An antibody facing this site on the SH2 domain of the human tyrosine kinase Fyn had to deal with mixed chemistry. Lysines and arginines lay beside leucines, tyrosines and small polar residues, many of them in loops. Covering the greasy parts of such a surface also strips water from its polar groups, which then need new partners.

The target sequence: WYFGKLGRKDAERQLLSFGNPRGTFLIRESETTKGAYSLSIRDWDDMKGDHVKHYKIRKLDNGGYYITTRAQFETLQQLVQHYSERAAGLCCRLVVPC

The starting antibody Fv: VH: QVQLQQPGTDLVKPGASVKLSCKASGYSSTFRFTHWVKQRPGQGLEWIGNIFHLTGYINQNEKFKNKATLTVDKSSSTAYMHLSSLTSEDSAVYYCAIDVNDKNYWGQGTTLTVSS VL: DIVMTQSQKFMSTSVGDRVSVTCKASQNDLDFVAWYQQKPGQSPKALIYSISNRDSGVPDRFTGSGSGTDFTLTISDVQSEDLTEYFCEQHESDVHTFGGGTKLEIK

Backbone model:
């Protein structure tokens, strides 16, 4: 699921490709913040149709990650596991890597 | 059971400083934020800032930049808030709170009275 | 800072009614909005996190909803213990903010 230096627009193109279900996701480097990541998820709803939602993954000094202060993770793998089990406020669960 | 322990009251004079404490029990990990919230009598809730226990990393409301200083003691699971140059405007209940795995816990609050 | 506005400071309701407390954000498309209940002399209690997720132990009569700038806490079948104060909060940004609060009173 890690795509490195993939840009925001390129992530959207890949996630919106034919055959990717709702909850297809990737993690990429943040374009705007050094040492931070972005989580990009393909979603669909009646109002927006097919779209991609982007969340900033903040990195703490000494190696922690979080999207909101409601939950913190030692690794990106733990973050992915948590949000694969439940959306917990994300637009949908993480279902399948891109 | 996770609990946050705060002193019940503190009485201080204008111009003094005070250091408020918030000790966690029933949860020993430093992998958490502690939040501080102010509530003046009859008023709403005002978020002061938070601190990550492991690293001391701080996010803070700009309004409190020169009023409140947040610190942690990792060995005791205790967060501290130092309030300086106290005035009557600082008389309030001060809460601490933490979030762990989408669960939210609050201390009982410290009632600070700044009086001559 | 993201400003959270609860335009009604007081609302009157009766036991058994359905009531909705509203909160408007100064920034669009928030995902991380919470609701807190506070009874007199007590610390706040979390009800809802991330718009619609009920915190553990919170009765089913409390529901959160909303999108964009508009968020709602709905209480169905209001109980006497629900006649207290409610705050919305955003934790979208690094700097968190609360709404000004809404007190539910007996009609």
């Amino acid at each position: 699921w890690y795509f490195g230096k993939l840009g925001r627009k390129d992530a959207e193109r890949q996630l919106l490709s034919f055959g990717n279900p709702r909850g297809t996701f990737l993690i990429r480097e943040s374009e705007t913040t050094k040492g931070a990541y972005s989580l990009s998820i393909r979603d669909w709803d009646d109002m927006k149709g097919d779209h991609v939602k982007h969340y900033k993954i903040r990195k703490l000094d000494n190696g922690g990650y979080y999207i909101t202060t409601r939950a913190q993770f030692e690794t990106l793998q733990q973050l992915v596991q948590h949000y694969s089990e439940r959306a917990a406020g994300l637009c949908c669960r993480l279902v399948v890597p891109c | 059971q996770v609990q946050l322990q705060q002193p019940g009251t503190d009485l201080v004079k204008p111009g003094a400083s005070v250091k408020l404490s918030c000790k966690a029990s029933g949860y020993s990990s430093t992998f958490r934020f502690t939040h501080w919230v102010k509530q003046r009598p009859g008023q709403g809730l005002e978020w002061i800032g938070n601190i990550f226990h492991l690293t001391g990393y701080i996010n803070q409301n700009e309004k409190f930049k020169n009023k409140a200083t947040l610190t942690v003691d990792k060995s005791s699971s205790t967060a501290y808030m130092h309030l300086s140059s106290l005035t009557s405007e600082d008389s309030a209940v001060y809460y601490c709170a933490i979030d762990v795995n989408d669960k939210n816990y609050w201390g009982q609050g410290t009632t600070l009275t700044v009086s001559s | 800072d993201i400003v959270m506005t609860q335009s009604q400071k007081f609302m009157s309701t009766s036991v058994g009614d359905r009531v909705s407390v509203t909160c408007k954000a100064s920034q669009n498309d928030l995902d991380f909005v919470a609701w807190y209940q506070q009874k007199p002399g007590q610390s706040p209690k979390a009800l809802i996190y991330s718009i619609s997720n009920r915190d553990s132990g919170v009765p089913d009569r409390f529901t959160g909803s909303g999108s964009g700038t508009d968020f709602t806490l709905t209480i169905s079948d209001v109980q006497s213990e629900d006649l207290t104060e409610y705050f919305c909060e955003q934790h979208e940004s690094d700097v968190h903010t609360f709404g000004g609060g809404t007190k539910l009173e007996i009609k």

All structures and outcomes described here were computed, and none was measured in an experiment. HC and LC denote the antibody's heavy and light chains, each numbered sequentially, and residues without either label belong to the target.

In the starting model, aromatic side chains from the HC loops covered Leu60, Tyr66 and the stretch from Gln72 to Glu74, while LC Phe32 rested on Tyr55, Ile67 and Thr68. Salt bridges joined HC Asp99 to Arg70, LC Asp31 to Lys53, and LC Asp94 to Arg58. Each variant was built on the best design so far and compared with it.

The first variant, HC D102Y + LC E92D, was predicted to boost binding and became the best design so far. In CDR-H3, HC Asp102 had hydrogen-bonded to His82 and to the backbone of Arg70. Tyrosine kept the backbone bond, spread its ring against Thr68, Arg70, Ala71 and Ala88, and formed hydrogen bonds with Tyr83 and the Ala88 backbone. LC Asp92, in CDR-L3, preserved the glutamate's backbone bond to Arg58. The added packing seemed the likelier source of the gain, although the two mutations arrived together.

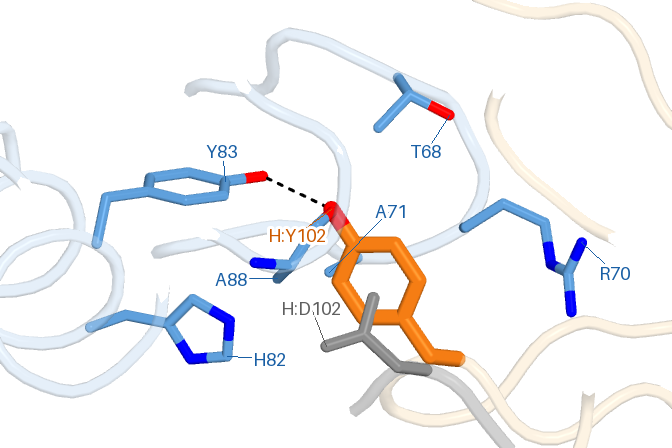
HC D102Y beside Thr68, Arg70, Ala71, His82, Tyr83 and Ala88, with the old side chain in gray, the new one in orange and target residues in blue. Dashes in these pictures mark polar contacts in a single prediction; a bond that most other predictions lack is treated as absent in the text.

With HC F31W, predicted affinity fell. The larger ring in CDR-H1 touched Gly64, Gln72, Phe73 and Glu74, just as phenylalanine had. Elsewhere, HC Tyr102 lost its backbone bond to Arg70 and LC His96 left Thr69. The extra bulk may have disturbed the fit without finding any new partner.

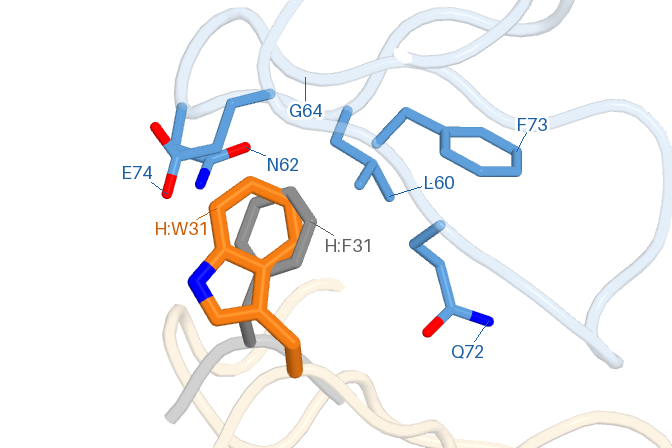
HC F31W near Gly64, Gln72, Phe73 and Glu74.

LC H91D was computed to be favorable and was carried forward. The CDR-L3 histidine had offered a hydrogen bond to Thr68. Aspartate kept that link, added a salt bridge and a backbone hydrogen bond to Arg58, and bonded to both the side chain and backbone of Thr69. A carboxylate probably suited this spot because it could balance an arginine's charge while accepting hydrogen bonds from the threonines.

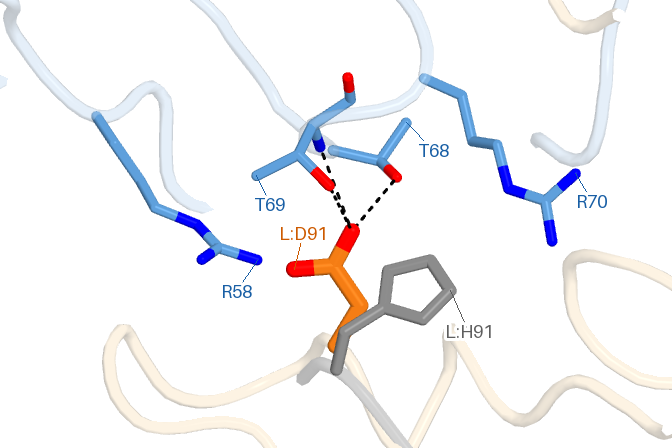
LC H91D among Arg58, Thr68, Thr69 and Arg70.

HC F52V + HC D99N was predicted to be deleterious. In CDR-H2, HC Phe52 had covered Leu60 and Gln72, whereas valine only grazed Leu60. In CDR-H3, asparagine still hydrogen-bonded to Arg70 but could not replace the aspartate's salt bridge, and the bridge from LC Asp55 to Arg70 disappeared too. Either reduced packing or weaker charge pairing could have been responsible.

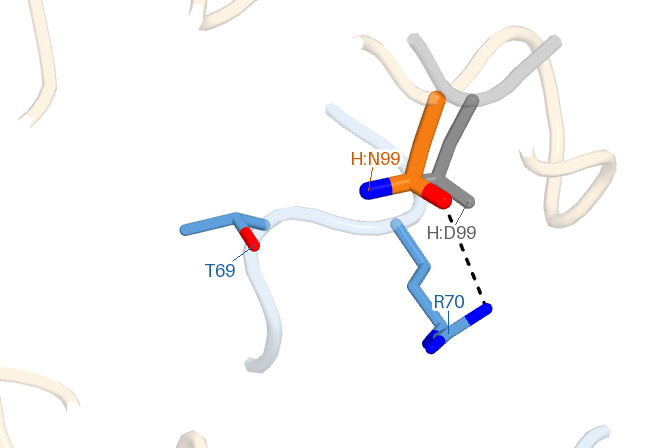
HC D99N next to Thr69 and Arg70.

LC S50M + LC D91S was predicted to diminish binding sharply. Methionine in CDR-L2 extended the serine's contact with Gly89 to Thr68 and Leu90. Serine at LC 91, however, gave up the aspartate's bonds to Arg58, Thr68 and Thr69. Losing that network was a plausible cause, though the methionine may have carried a cost of its own.

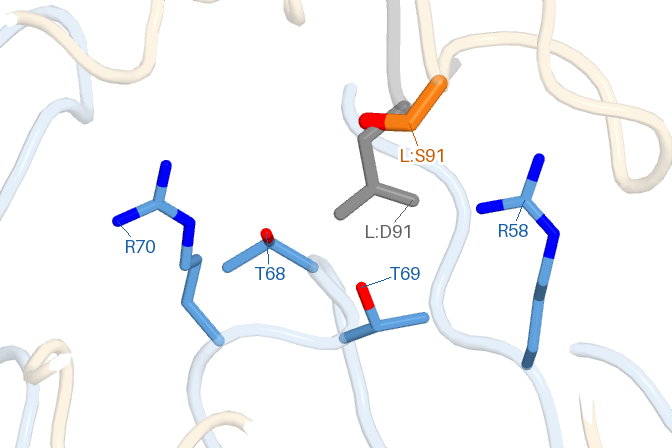
LC D91S with Arg58, Thr68, Thr69 and Arg70.

The single mutation LC S50N was inferior by the score. Asparagine stayed against Gly89 and added a hydrogen bond to the Ala88 backbone, but HC Tyr102 lost contact with Thr68. The new bond brought no net benefit, perhaps because there was little room here for anything larger than serine.

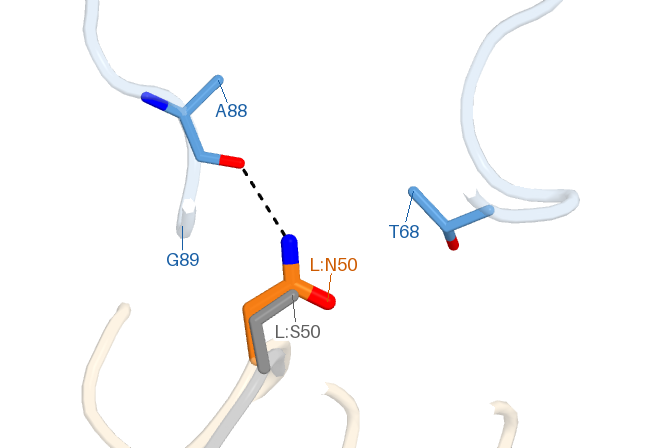
LC S50N beside Thr68, Ala88 and Gly89.

LC D55E + LC D92E was predicted to be neutral, so the best design so far stood. The longer acid at LC 55, in CDR-L2, kept the salt bridge to Arg70, and LC Glu92 made a backbone bond to Arg58, which the aspartate by now scarcely touched. LC Asp91 switched its salt bridge from Arg58 to Arg70, and LC Glu89 also paired with Arg70. The charges appeared to have traded partners at little cost.

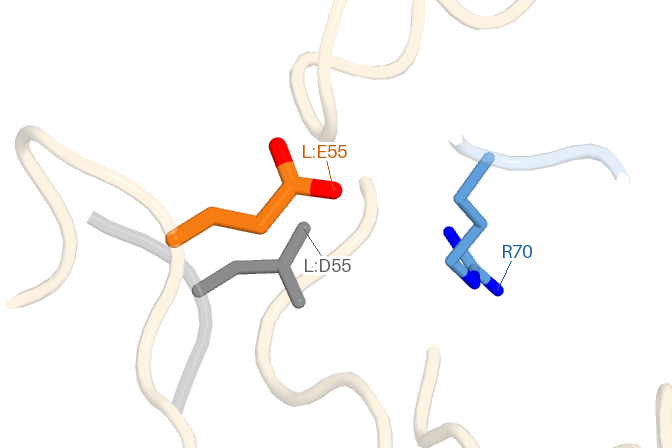
LC D55E and the target's Arg70.

Predicted affinity fell steeply for LC S50R + LC S93T. The original serines had touched Gly89 and made a backbone bond to Arg58, respectively. The variant could not be placed reliably on the target, so no new contacts could be read. A long cation near an already basic surface was a reasonable suspect, but the threonine could not be cleared.

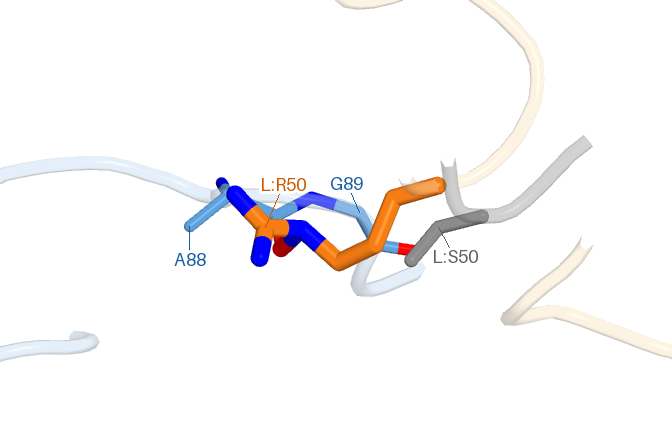
LC S50R shown with Ala88 and Gly89.

HC Y57H + LC D92E left predicted binding about the same and was not kept. In CDR-H2, HC Tyr57 had lain against Leu60 and Asp61, while histidine in this model touched only Leu60. LC Glu92 again bonded to Arg58 through the backbone, and LC Glu89 and LC Asp91 paired with Arg70 as LC Asp55 let go. These gains and losses may have roughly canceled.

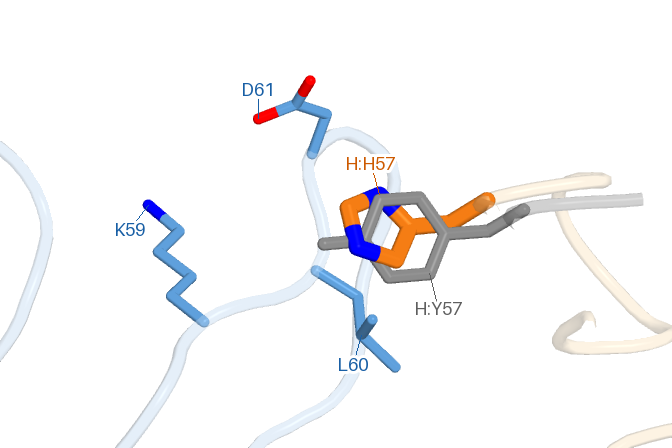
HC Y57H near Lys59, Leu60 and Asp61.

HC Y102K was computed to be unfavorable. Lysine retained a backbone hydrogen bond with Arg70 but lost the ring's broad packing and the bond to Tyr83. It also brought its positive charge close to Arg86. Poorer filling and repulsion together offered a likely explanation.

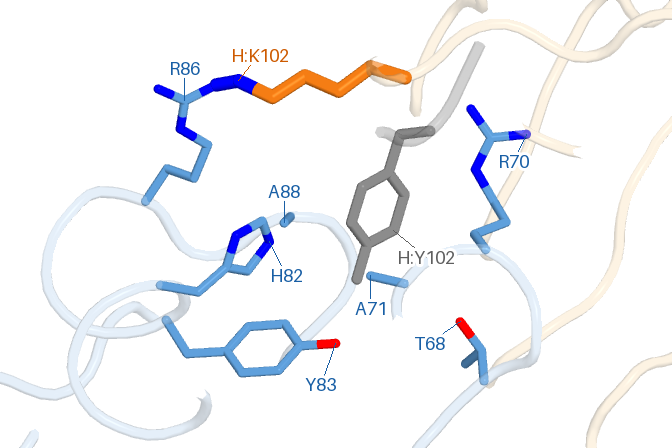
HC Y102K among Arg70, Ala71, His82, Tyr83, Arg86 and Ala88.

LC A34S + LC Y49R was predicted to diminish binding. Alanine and serine at LC 34, in CDR-L1, both made only marginal contact with Arg70. At framework position LC 49, a tyrosine that had brushed Arg70 and Ala88 gave way to an arginine pressed against Arg70. That residue lost its salt bridge with LC Asp55 and its backbone bond with HC Tyr102, suggesting that the adjacent like charges had unsettled it.

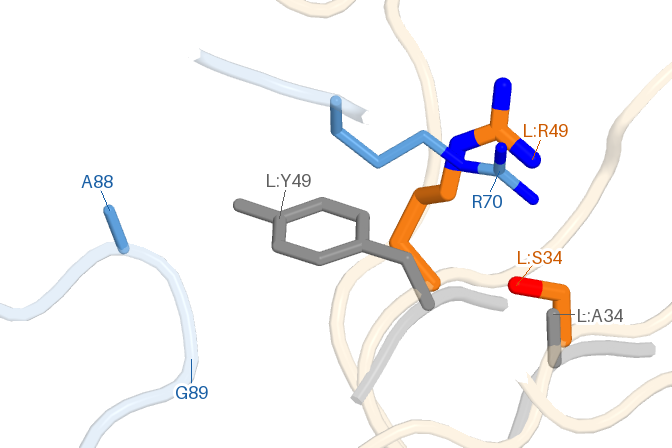
LC Y49R + LC A34S near Arg70, Ala88 and Gly89.

HC F31L + HC Y102F was predicted to be deleterious. Leucine touched Gln72, Phe73 and Glu74, as HC Phe31 had. HC Phe102 kept most of the tyrosine's packing but lacked the hydroxyl needed to bond with Tyr83, and LC Asp91 lost its links to Arg58. The hydroxyl may therefore have mattered, although its effect could not be separated from that of the leucine.

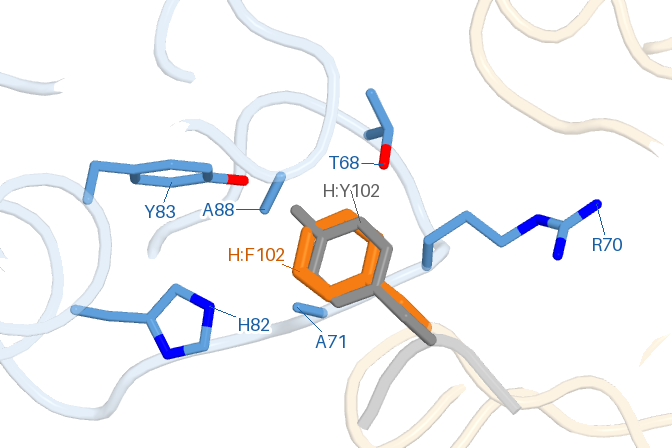
HC Y102F with Arg70, Ala71, His82, Tyr83 and Ala88.

Predicted affinity fell with LC D91A. Alanine made no lasting contact with the target, so the aspartate's bonds to Arg58, Thr68 and Thr69 all vanished, along with the backbone bond from LC Ser93 to Arg58. Because this mutation stood alone, it gave direct support for the value of the acidic side chain.

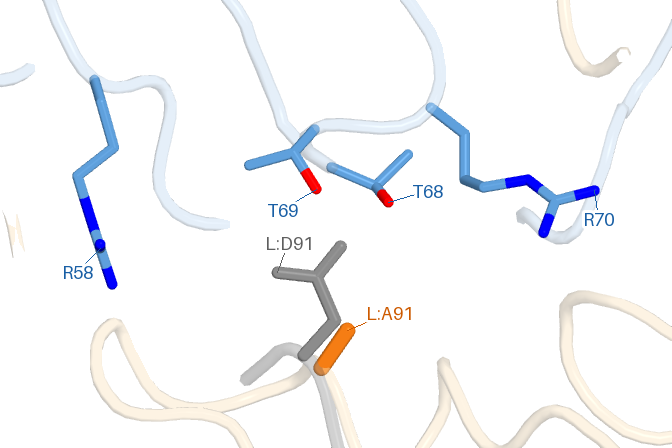
LC D91A facing Arg58, Thr68, Thr69 and Arg70.

HC F33L + LC F32N was far inferior by the score. HC Phe33, in CDR-H1, had covered Leu60, Tyr66, Thr69 and Gln72, and LC Phe32, in CDR-L1, had covered Tyr55, Ile67, Thr68 and Leu90. Without them, no trustworthy binding arrangement emerged. One or both rings probably anchored the antibody on these largely hydrophobic patches.

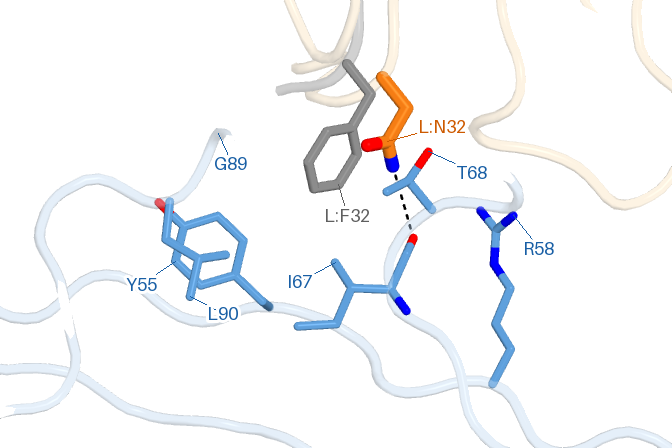
LC F32N shown with Tyr55, Ile67, Thr68 and Leu90.

HC F52L + LC D91E was computed to be neutral and was set aside. Leucine held on to Leu60, though not Gln72, and HC Phe31 now touched Leu60 too. Glutamate exchanged the aspartate's network for a salt bridge to Arg70. This suggested that negative charge at LC 91 mattered more than which arginine it met, and that a sizable aliphatic side chain could serve at HC 52.

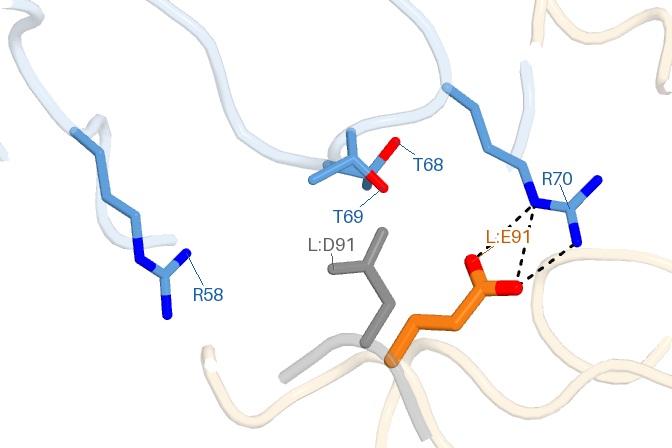
LC D91E among Arg58, Thr68, Thr69 and Arg70.

HC N59W made no appreciable difference to predicted affinity and was not adopted. Like the asparagine it replaced in CDR-H2, tryptophan only skimmed Tyr66. The position seemed too peripheral for a large ring to find useful surface.

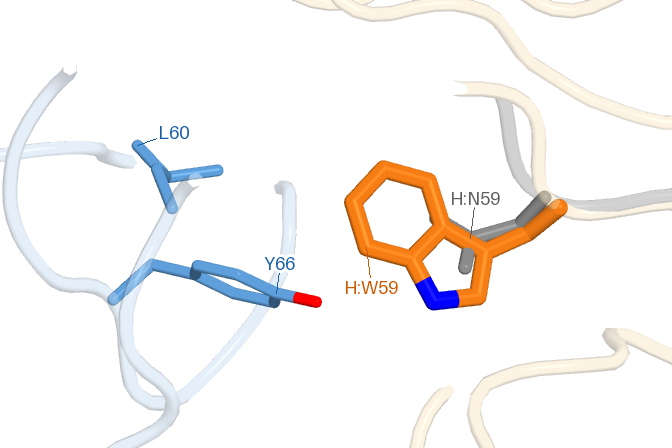
HC N59W near Leu60 and Tyr66.

HC Y57H + LC Y49W was predicted to be beneficial and became the best design so far. This time histidine touched both Leu60 and Asp61, and it hydrogen-bonded to the side chain and backbone of Asp61. Tryptophan turned the tyrosine's glancing contact with Arg70 and Ala88 into firm packing, and HC Tyr102 gained a hydrogen bond to His82. A broad, uncharged ring can lie favorably against an arginine. Since HC Y57H had been neutral in its earlier pairing, the tryptophan was an attractive explanation, but neither mutation was tried alone.

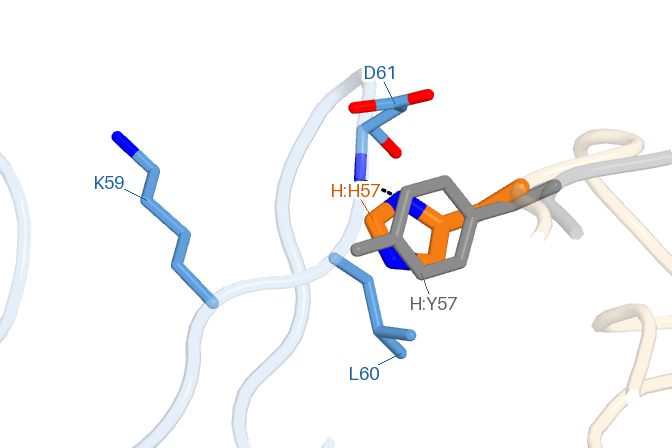
HC Y57H alongside Lys59, Leu60 and Asp61.

HC F33P + LC D91W was computed to be strongly unfavorable. The antibody shifted on the target, leaving proline against Arg70 and Ala71, away from the Leu60 and Tyr66 patch that phenylalanine had covered. Tryptophan lay against Thr68 and Arg70 with none of the aspartate's polar bonds. New contacts elsewhere evidently did not make up for removing an aromatic anchor and an acid together.

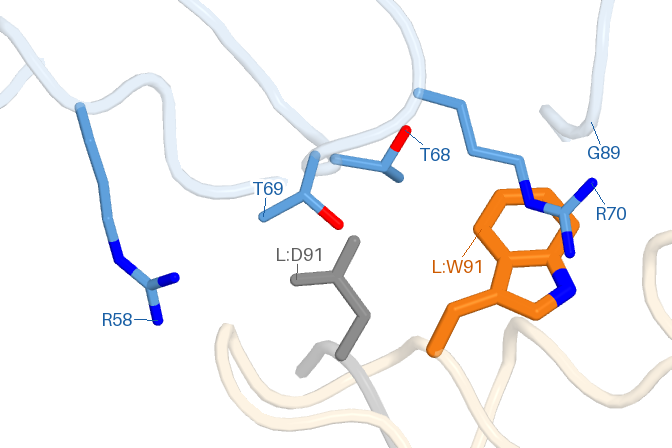
LC D91W with Arg58, Thr68, Thr69, Arg70 and Gly89.

The best design overall carried HC Y57H + HC D102Y + LC Y49W + LC H91D + LC E92D. It was far superior to the starting antibody by the score, and its interface was modeled with confidence.

Its sequence: VH: QVQLQQPGTDLVKPGASVKLSCKASGYSSTFRFTHWVKQRPGQGLEWIGNIFHLTGHINQNEKFKNKATLTVDKSSSTAYMHLSSLTSEDSAVYYCAIDVNYKNYWGQGTTLTVSS VL: DIVMTQSQKFMSTSVGDRVSVTCKASQNDLDFVAWYQQKPGQSPKALIWSISNRDSGVPDRFTGSGSGTDFTLTISDVQSEDLTEYFCEQDDSDVHTFGGGTKLEIK

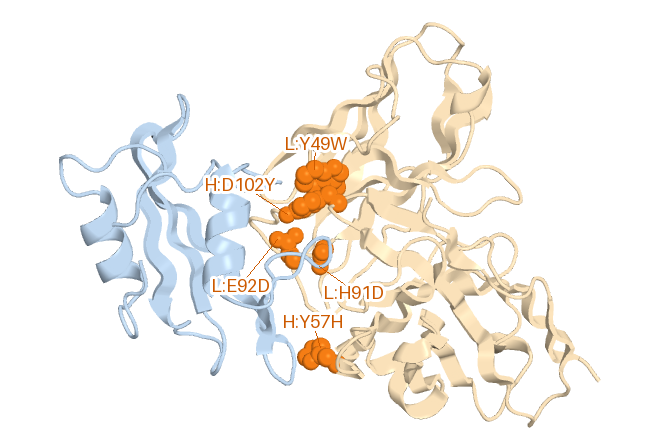
The final complex, with the target in pale blue, the antibody in pale orange and the side chains that differ from the start as orange spheres.

Taken together, the predictions favored a binder that met this target's arginines with acids and covered the neighboring surface with rings. Aspartate at LC 91 engaged Arg58, Thr68 and Thr69, with glutamate apparently tolerated, while LC Asp94 and HC Asp99 paired with Arg58 and Arg70. Tyrosine at HC 102 supplied both packing and hydrogen bonds between Arg70, His82 and Tyr83. Phenylalanines at HC 31, HC 33 and LC 32 and a sizable hydrophobic residue at HC 52 provided much of the remaining cover. Tryptophan at LC 49 and histidine at HC 57 were favored as a pair.

The predictions argued against positive charge near Arg70 or Arg86, against removing the acid at LC 91, and against enlarging LC Ser50 or HC Phe31. Variants that gave up the ring at HC 33 or LC 32 were among the poorest, although each carried a second mutation that may have shared the blame.